Engineer: This site on ribosome-binding factor A mixes exposed hydrophobic side chains with polar groups and backbone that need hydrogen-bond partners. How can a nanobody cover the former while satisfying the latter?

The target sequence is: MSDKRIRRIAEEIKKTVSSLILKDLKDPRIDQMASITHVEVSRDYSIAKIYVSTFDQDLMEGTVDGLNSAKGFIKRELSKDLKLRIMPDLIFLSDDSIAKSFELYDILNKVQKEEK

The starting nanobody is: QVQLVETGGGLVQAGGSLRLSCAASGRTSSIPFVAWFRQAPGTEREFVALINLDGNAKYADSVKGRFVISRDNDKNMAYLQMNSLKSEDTAIYYCGAVVGRSGYGYDDERGYDYWGQGTQVTVSS

Here is the predicted structure of the unmutated complex.
């Protein structure tokens, strides 16, 4: 029961934040093609960790910083769709795990290519 | 780790429509970015459209309003609906994917890790 509600909240956060990134967040640090890979909502609904991936890795730090700077705006937009008594605090984090796995693969391919 | 196969190419009259499909296999559940590029003879591979994991899309100016990129994450498919086709749309169309990290812009072919073999689209007058 509580797991279903946590998933619904996480899903709504993901939908709203990705729409805001594309349409409404004008901070030039934020990659408009950034995607939300995962949302973790604490059991007591006090914290939502929002994991972000960008196309251009050089934009990752700026995107995460820009999103964290926009927490107040994002919370207000979320409150229009979510009927929570207390809105969770939002923490935007980089999603490094997938990128690091493929970064090693990409480095190995470049080294093999250059050894010629 | 990721294999991409394009289908749906063919011969079509100007003004017509065609739908391309890109089937992804292998490690596909985490592909954050899928794109379509195209290449006419004697030219560089040119960006057409990009879609992220959330369904947000960007288009080249030359196709905006005529082409629609979409994806079905459950089926590991991406699509390019091409409407109002013109002779200058004649090209081999490639789907590309980024699964990890890119140091290039989304409209630069060097930013993509995986490519399909391409599908020919020919638009006759």
């Amino acid at each position: 029961m509580s797991d279903k509600r946590i998933r619904r909240i996480a899903e709504e956060i993901k939908k709203t934040v990705s729409s805001l990134i594309l349409k409404d967040l004008k901070d030039p640090r934020i990659d408009q093609m950034a995607s939300i890979t995962h949302v973790e909502v604490s059991r007591d609904y006090s914290i939502a960790k929002i994991y972000v991936s960008t196309f251009d890795q050089d934009l990752m730090e700026g995107t995460v910083d820009g999103l964290n700077s926009a927490k107040g705006f994002i919370k207000r937009e979320l409150s229009k769709d979510l009927k929570l008594r207390i809105m969770p605090d939002l923490i935007f984090l980089s999603d490094d795990s997938i990128a690091k796995s493929f970064e090693l693969y990409d480095i190995l391919n470049k080294v093999q290519k250059e050894e010629k | 780790q990721v294999q991409l196969v394009e289908t749906g190419g063919g011969l079509v009259q100007a003004g017509g429509s065609l739908r391309l499909s890109c089937a992804a296999s292998g490690r596909t559940s985490s592909i954050p970015f899928v794109a379509w590029f195209r290449q006419a003879p004697g030219t560089e591979r040119e960006f057409v459209a990009l879609i992220n994991l959330d369904g947000n899309a960007k288009y080249a100016d030359s196709v905006k309003g005529r082409f629609v990129i979409s994806r079905d994450n459950d089926k590991n498919m991406a699509y390019l609906q091409m409407n109002s086709l013109k002779s200058e749309d004649t090209a081999i169309y490639y789907c590309g994917a980024v699964v990890g990290r890119s140091g290039y812009g989304y409209d630069d072919e060097r930013g993509y890790d995986y490519w399909g073999q391409g599908t020919q689209v020919t638009v006759s007058s």

Analyst: We can follow that through mutations, each step judged against the incumbent, the best design so far. All structures and binding effects here are computed, and only experiments could confirm them. Numbering runs sequentially along each chain, without an antibody scheme.

Engineer: What does L50Y do in the binder's CDR2?

Analyst: It is predicted to bind more weakly. Leu50 rests against the target's Met33 and Phe55. Tyrosine may be too bulky there, but the mutant has no reliable pose to check that against.

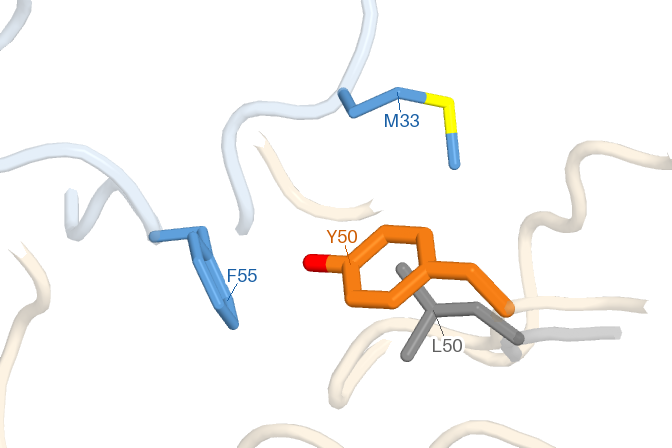
L50Y beside target Met33 and Phe55, with the old side chain gray, the new one orange and target residues blue. The close-ups each come from a single predicted structure, whose polar contacts are dashed; a bond that most other predictions lack is treated as absent in the text.

Engineer: And D54N in CDR2, together with S102R in CDR3?

Analyst: Computed binding goes up sharply, and both join the incumbent. Asn54 gives up aspartate's hydrogen bond to target Ser18, keeps the one to the Ile36 backbone, and adds packing on Ile36. Ser102 touched target Phe55 and bonded to its backbone; Arg102 instead lies against Gln57 and forms a salt bridge with Asp58. Removing a charge and pairing a new one could both help.

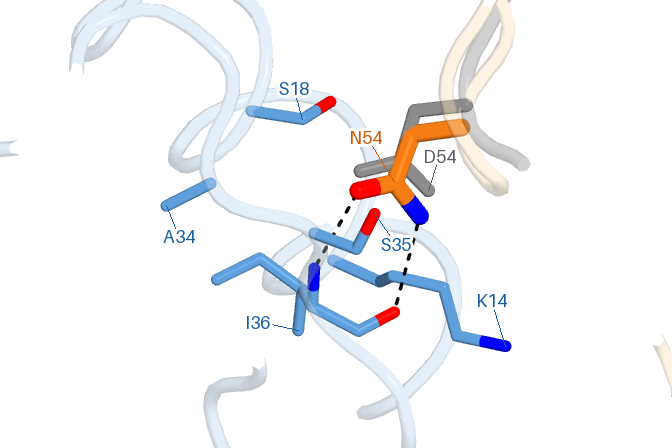
D54N with target Lys14, Ser18, Ala34, Ser35 and Ile36.

Engineer: What happens with N54V?

Analyst: The design is predicted to bind far more weakly. Valine touches target Lys14 and Ser18 but loses Ser35 and Ile36. Its side chain cannot hydrogen-bond, so it probably leaves the Ile36 backbone without a partner.

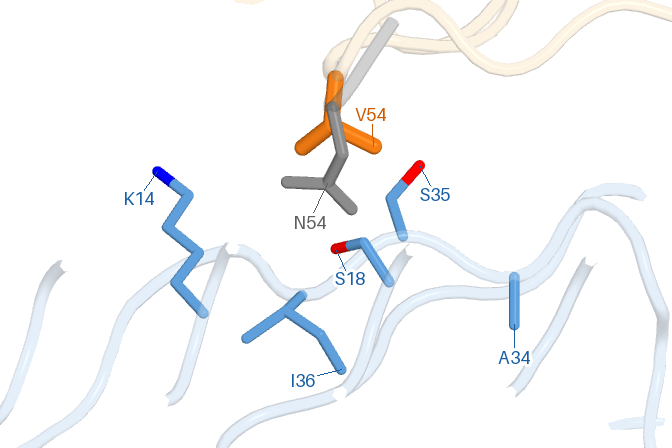
N54V with target Lys14, Ser18, Ser35 and Ile36.

Engineer: How about R102K and Y112F, both in CDR3?

Analyst: Computed binding is about the same, so the incumbent stays. Lysine still lies against target Gln57 and Asp58, without the salt bridge, and phenylalanine meets target Phe55 as tyrosine did. Neither that bridge nor the tyrosine hydroxyl looks essential.

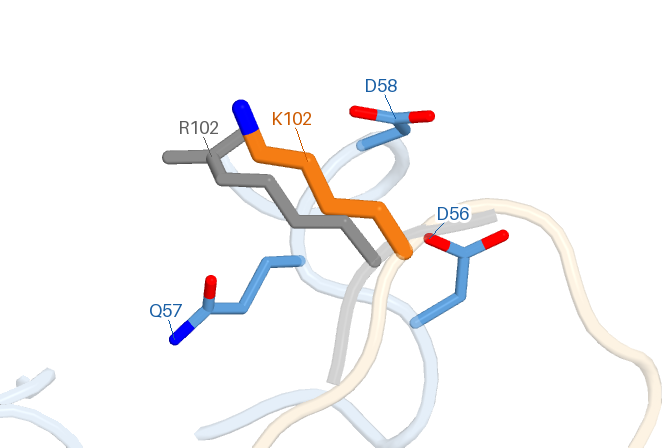
R102K near target Asp56, Gln57 and Asp58.

Engineer: Next come S30G in CDR1 and N56G in CDR2.

Analyst: Predicted binding hardly moves, and neither is kept. Position 30 only grazes target Ile98 either way. Gly56 loses asparagine's hydrogen bond to the target's Ser18 backbone and most of its contact with Leu22. Binder Asn54 gains a bond to Ser18, which may compensate.

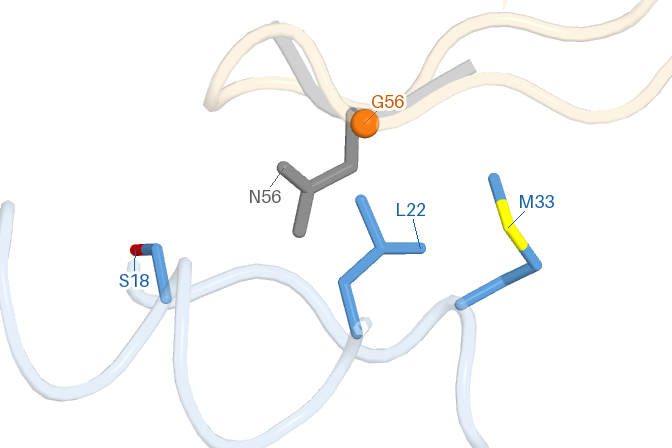
N56G near target Ser18, Leu22 and Met33.

Engineer: What about N56T, with Y114H in CDR3?

Analyst: Computed binding stays level, leaving the incumbent in place. Thr56 sits against target Leu22 and Met33, and binder Asn54 again bonds to Ser18 as position 56 lets go. His114 only brushes target Phe102, where tyrosine made firmer contact. Both positions appear tolerant.

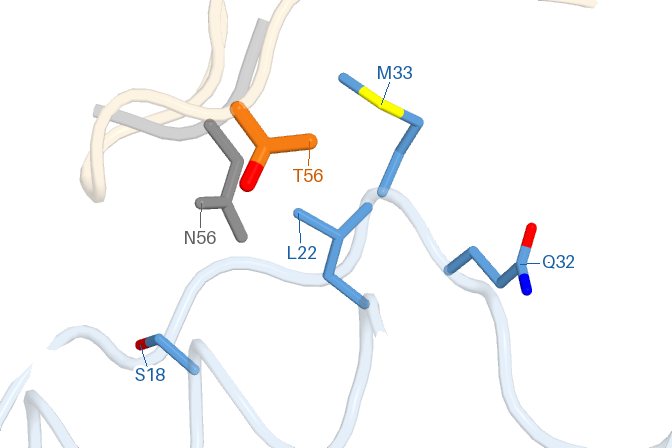
N56T with target Ser18, Leu22, Gln32 and Met33.

Engineer: Suppose R27F in CDR1 is paired with N54L.

Analyst: Computed binding goes down steeply. Arg27 only skims target Ser101, Phe102 and Tyr105 in the incumbent, and phenylalanine finds no lasting contact. Leu54 touches target Lys14, Ser18 and Ile36 but lacks the backbone hydrogen bond, and neighboring Leu53 loses its bond to target Ser35. The valine result makes position 54 the likelier cause, though the pair is not separated.

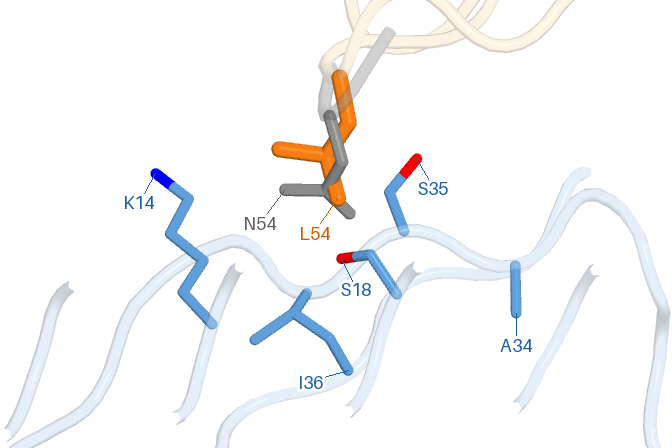
N54L with target Lys14, Ser18, Ser35 and Ile36.

Engineer: What does G111L do in CDR3?

Analyst: That mutant is predicted to bind much more weakly. Leucine presses on target Phe55, which glycine scarcely reached, but binder Tyr112 loses that ring and Arg101 loses its backbone bond to target Gln57. The added bulk seems to disturb the loop and displace an existing contact.

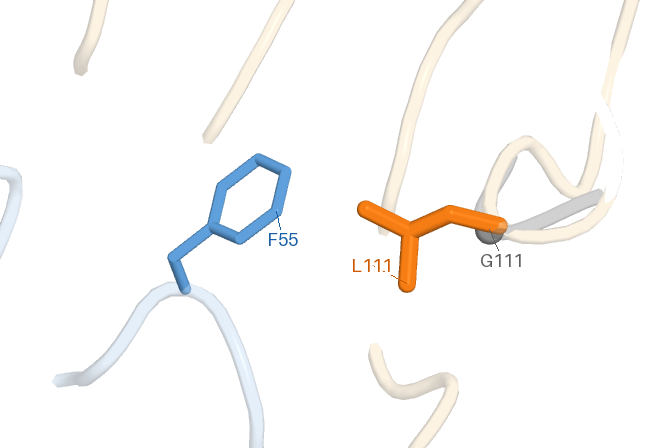
G111L beside target Phe55.

Engineer: And G100S with Y114N, in the same loop?

Analyst: There is no clear change in computed binding, so neither carries forward. Ser100 settles against target Ala99, which glycine only grazed, and binder Arg102 gains a hydrogen bond to target Gln57. Asn114 leaves target Phe102. These changes may cancel, or each may matter little.

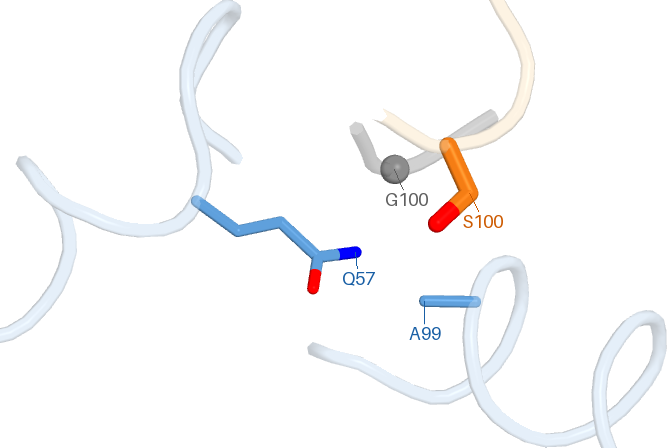
G100S near target Gln57 and Ala99.

Engineer: What follows from N54D plus Y104R in CDR3?

Analyst: Computed binding falls a long way. Asp54 bonds to target Ser18 and the Ile36 backbone, but packing on Ile36 goes, as does binder Leu53's bond to target Ser35. Position 104 just brushes target Phe55 and Asp56 with either side chain. A negative charge at 54 may be costly to bury, although two mutations leave the cause uncertain.

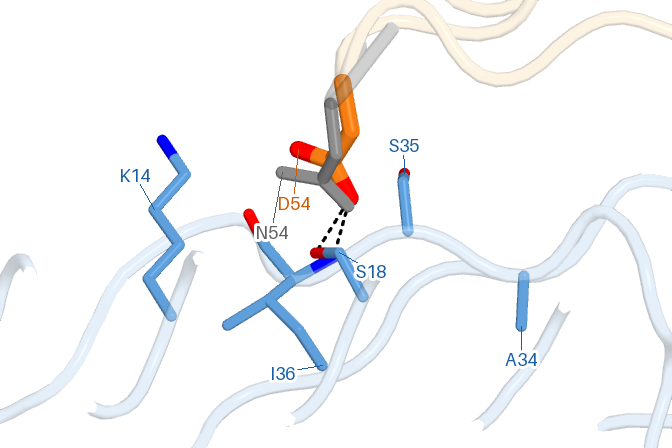
N54D with target Lys14, Ser18, Ser35 and Ile36.

Engineer: How do K58M in CDR2 and Y106W in CDR3 fare?

Analyst: The pair is predicted to bind about as tightly as the incumbent, which stands. Met58 keeps lysine's packing on target Gln32 and Met33, without the hydrogen bond to Gln32. Trp106 meets target Phe55 as tyrosine did, so the larger ring brings no evident benefit.

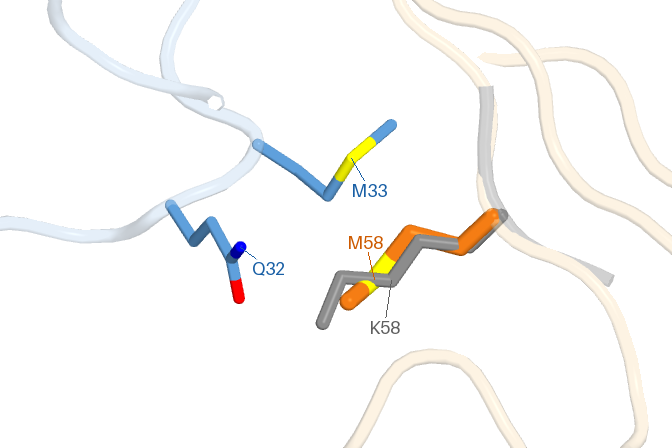
K58M beside target Gln32 and Met33.

Engineer: Now take F33L in CDR1 with N54H.

Analyst: Computed binding goes down by a wide margin. Binder Phe33 had covered target Met33, Thr54 and Phe55, while Asn54 bonded to the Ile36 backbone. No dependable pose emerges, so the new contacts cannot be read.

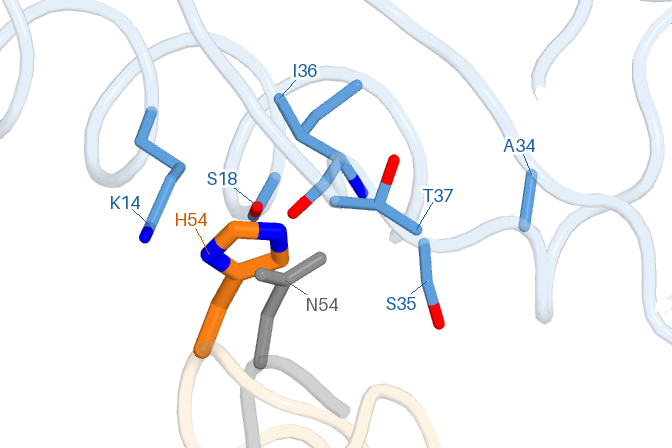
N54H near target Lys14, Ser18, Ser35, Ile36 and Thr37.

Engineer: And N54H alone?

Analyst: It is predicted to bind more weakly, though less drastically, suggesting that F33L added to the previous loss. Histidine keeps the bond to target Ile36 and also reaches Lys14. However, binder Asn56 and Lys58 lose their bonds to target Ser18 and Gln32. The larger ring may push the rest of CDR2 out of place.

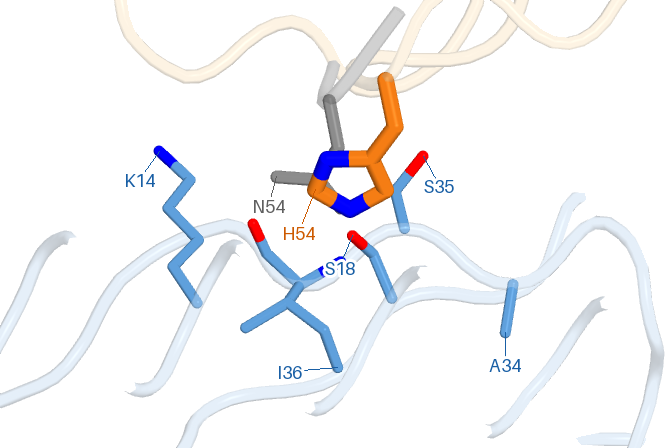
N54H with target Lys14, Ser18, Ala34, Ser35 and Ile36.

Engineer: What about P32Y in CDR1, combined with Y104R?

Analyst: This design is predicted to bind more tightly and becomes the incumbent, with both mutations. Pro32 touched only target Ile98; tyrosine also reaches Thr37 and Ser53 and hydrogen-bonds to Asp95. Binder Arg101 gains a backbone bond to target Phe55, though binder Phe33 loses target Met33. Arg104 remains marginal, so Tyr32 is the likelier contributor, without being isolated. This also points toward Asp54 as the problem in the earlier Y104R pairing.

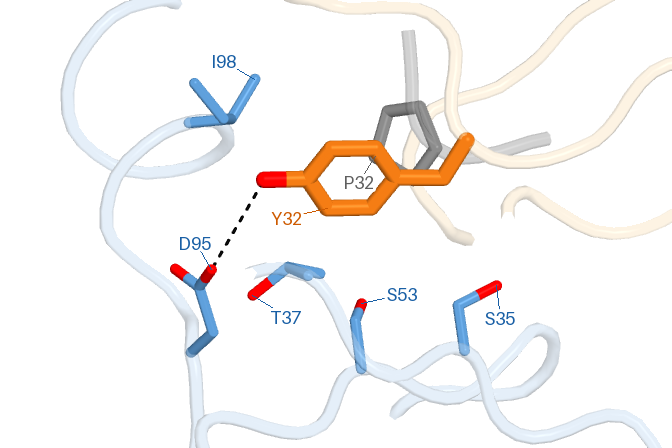
P32Y with target Ser35, Thr37, Ser53, Asp95 and Ile98.

Engineer: What does F33Y do next door?

Analyst: Computed binding goes up, and the incumbent takes the mutation. The ring keeps target Thr54 and Phe55 and regains Met33. Tyr33 also hydrogen-bonds to the target backbone at Met33, Ser35, Ser53 and Phe55, and to the Ser35 side chain. One hydroxyl is unlikely to hold all those bonds at once, but it plausibly satisfies polar groups that phenylalanine only covered.

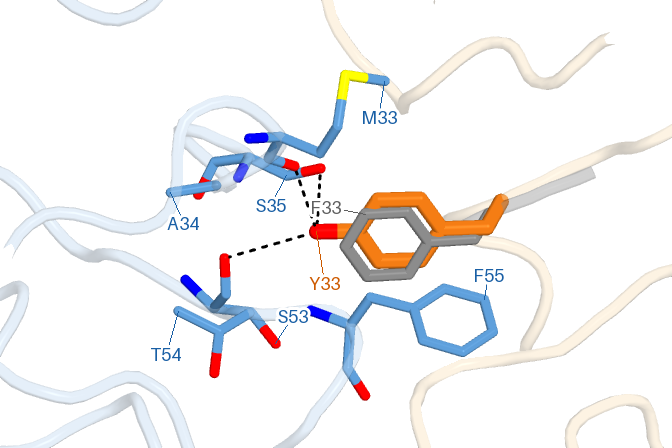
F33Y among target Met33, Ser35, Ser53, Thr54 and Phe55.

Engineer: How does N54V do alongside G103P in CDR3?

Analyst: The pair is predicted to bind far more weakly. In the incumbent, Asn54 bonds to the target's Ile36 backbone and the Gly103 backbone bonds to target Asp56. Valine was already unfavorable alone, and proline has no backbone NH to donate. Without a trustworthy pose, proline's share stays unknown.

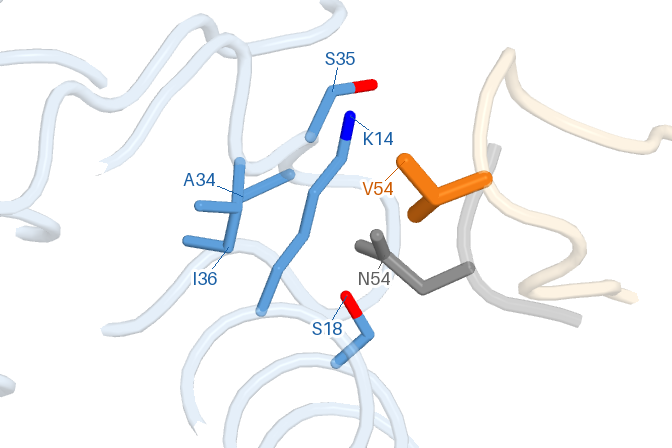
N54V near target Lys14, Ser18, Ser35 and Ile36.

Engineer: And Y112Q in CDR3?

Analyst: Computed binding goes down heavily. Tyr112 lay against target Phe55, whereas glutamine holds no steady contact and the pose shifts. Binder Asp113 and Trp115 now reach target Leu104, while binder Tyr33 loses target Thr54 and Lys58 loses its bond to Gln32. Since phenylalanine was tolerated earlier, the aromatic ring is probably what matters.

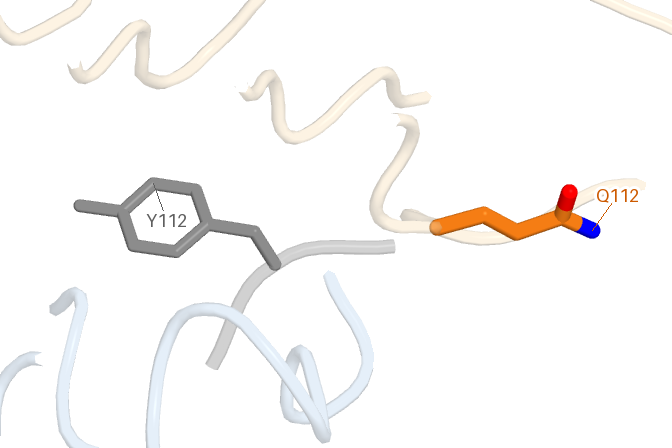
Y112Q, with the old binder laid onto the new pose and no target residue close enough to draw.

Engineer: Which design comes out best overall?

Analyst: The one carrying P32Y, F33Y, D54N, S102R and Y104R. It is predicted to bind far more tightly than the start, with a confidently modelled interface.

Its sequence is: QVQLVETGGGLVQAGGSLRLSCAASGRTSSIYYVAWFRQAPGTEREFVALINLNGNAKYADSVKGRFVISRDNDKNMAYLQMNSLKSEDTAIYYCGAVVGRRGRGYDDERGYDYWGQGTQVTVSS

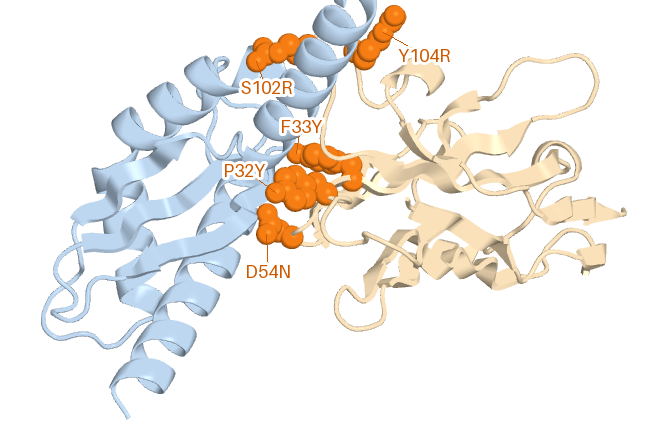
The whole final complex, with the target pale blue, the binder pale orange and side chains that differ from the start as orange spheres.

Engineer: So what does this target want from a binder?

Analyst: The predictions favor hydrophobic cover for target Met33 and Phe55, with hydrogen bonds to the nearby backbone. Binder Tyr33 supplies both. Val98, Tyr106 and an aromatic ring at 112 surround Phe55, while Leu50 and Asn52 meet Met33. At binder position 54, small, neutral, polar asparagine is the favored partner for the target's Ile36 backbone.

Tyr32 against target Thr37 and Ser53, and Arg102 by target Asp58 and Glu103, also feature, although each arrived in a pair and lysine seems acceptable at 102. Binder positions 30, 56, 58 and 114 appear forgiving. The predictions argue against extra bulk at 50 or 111, losing the ring at 112 and probably at 33, and putting hydrophobic, larger or negatively charged side chains at 54.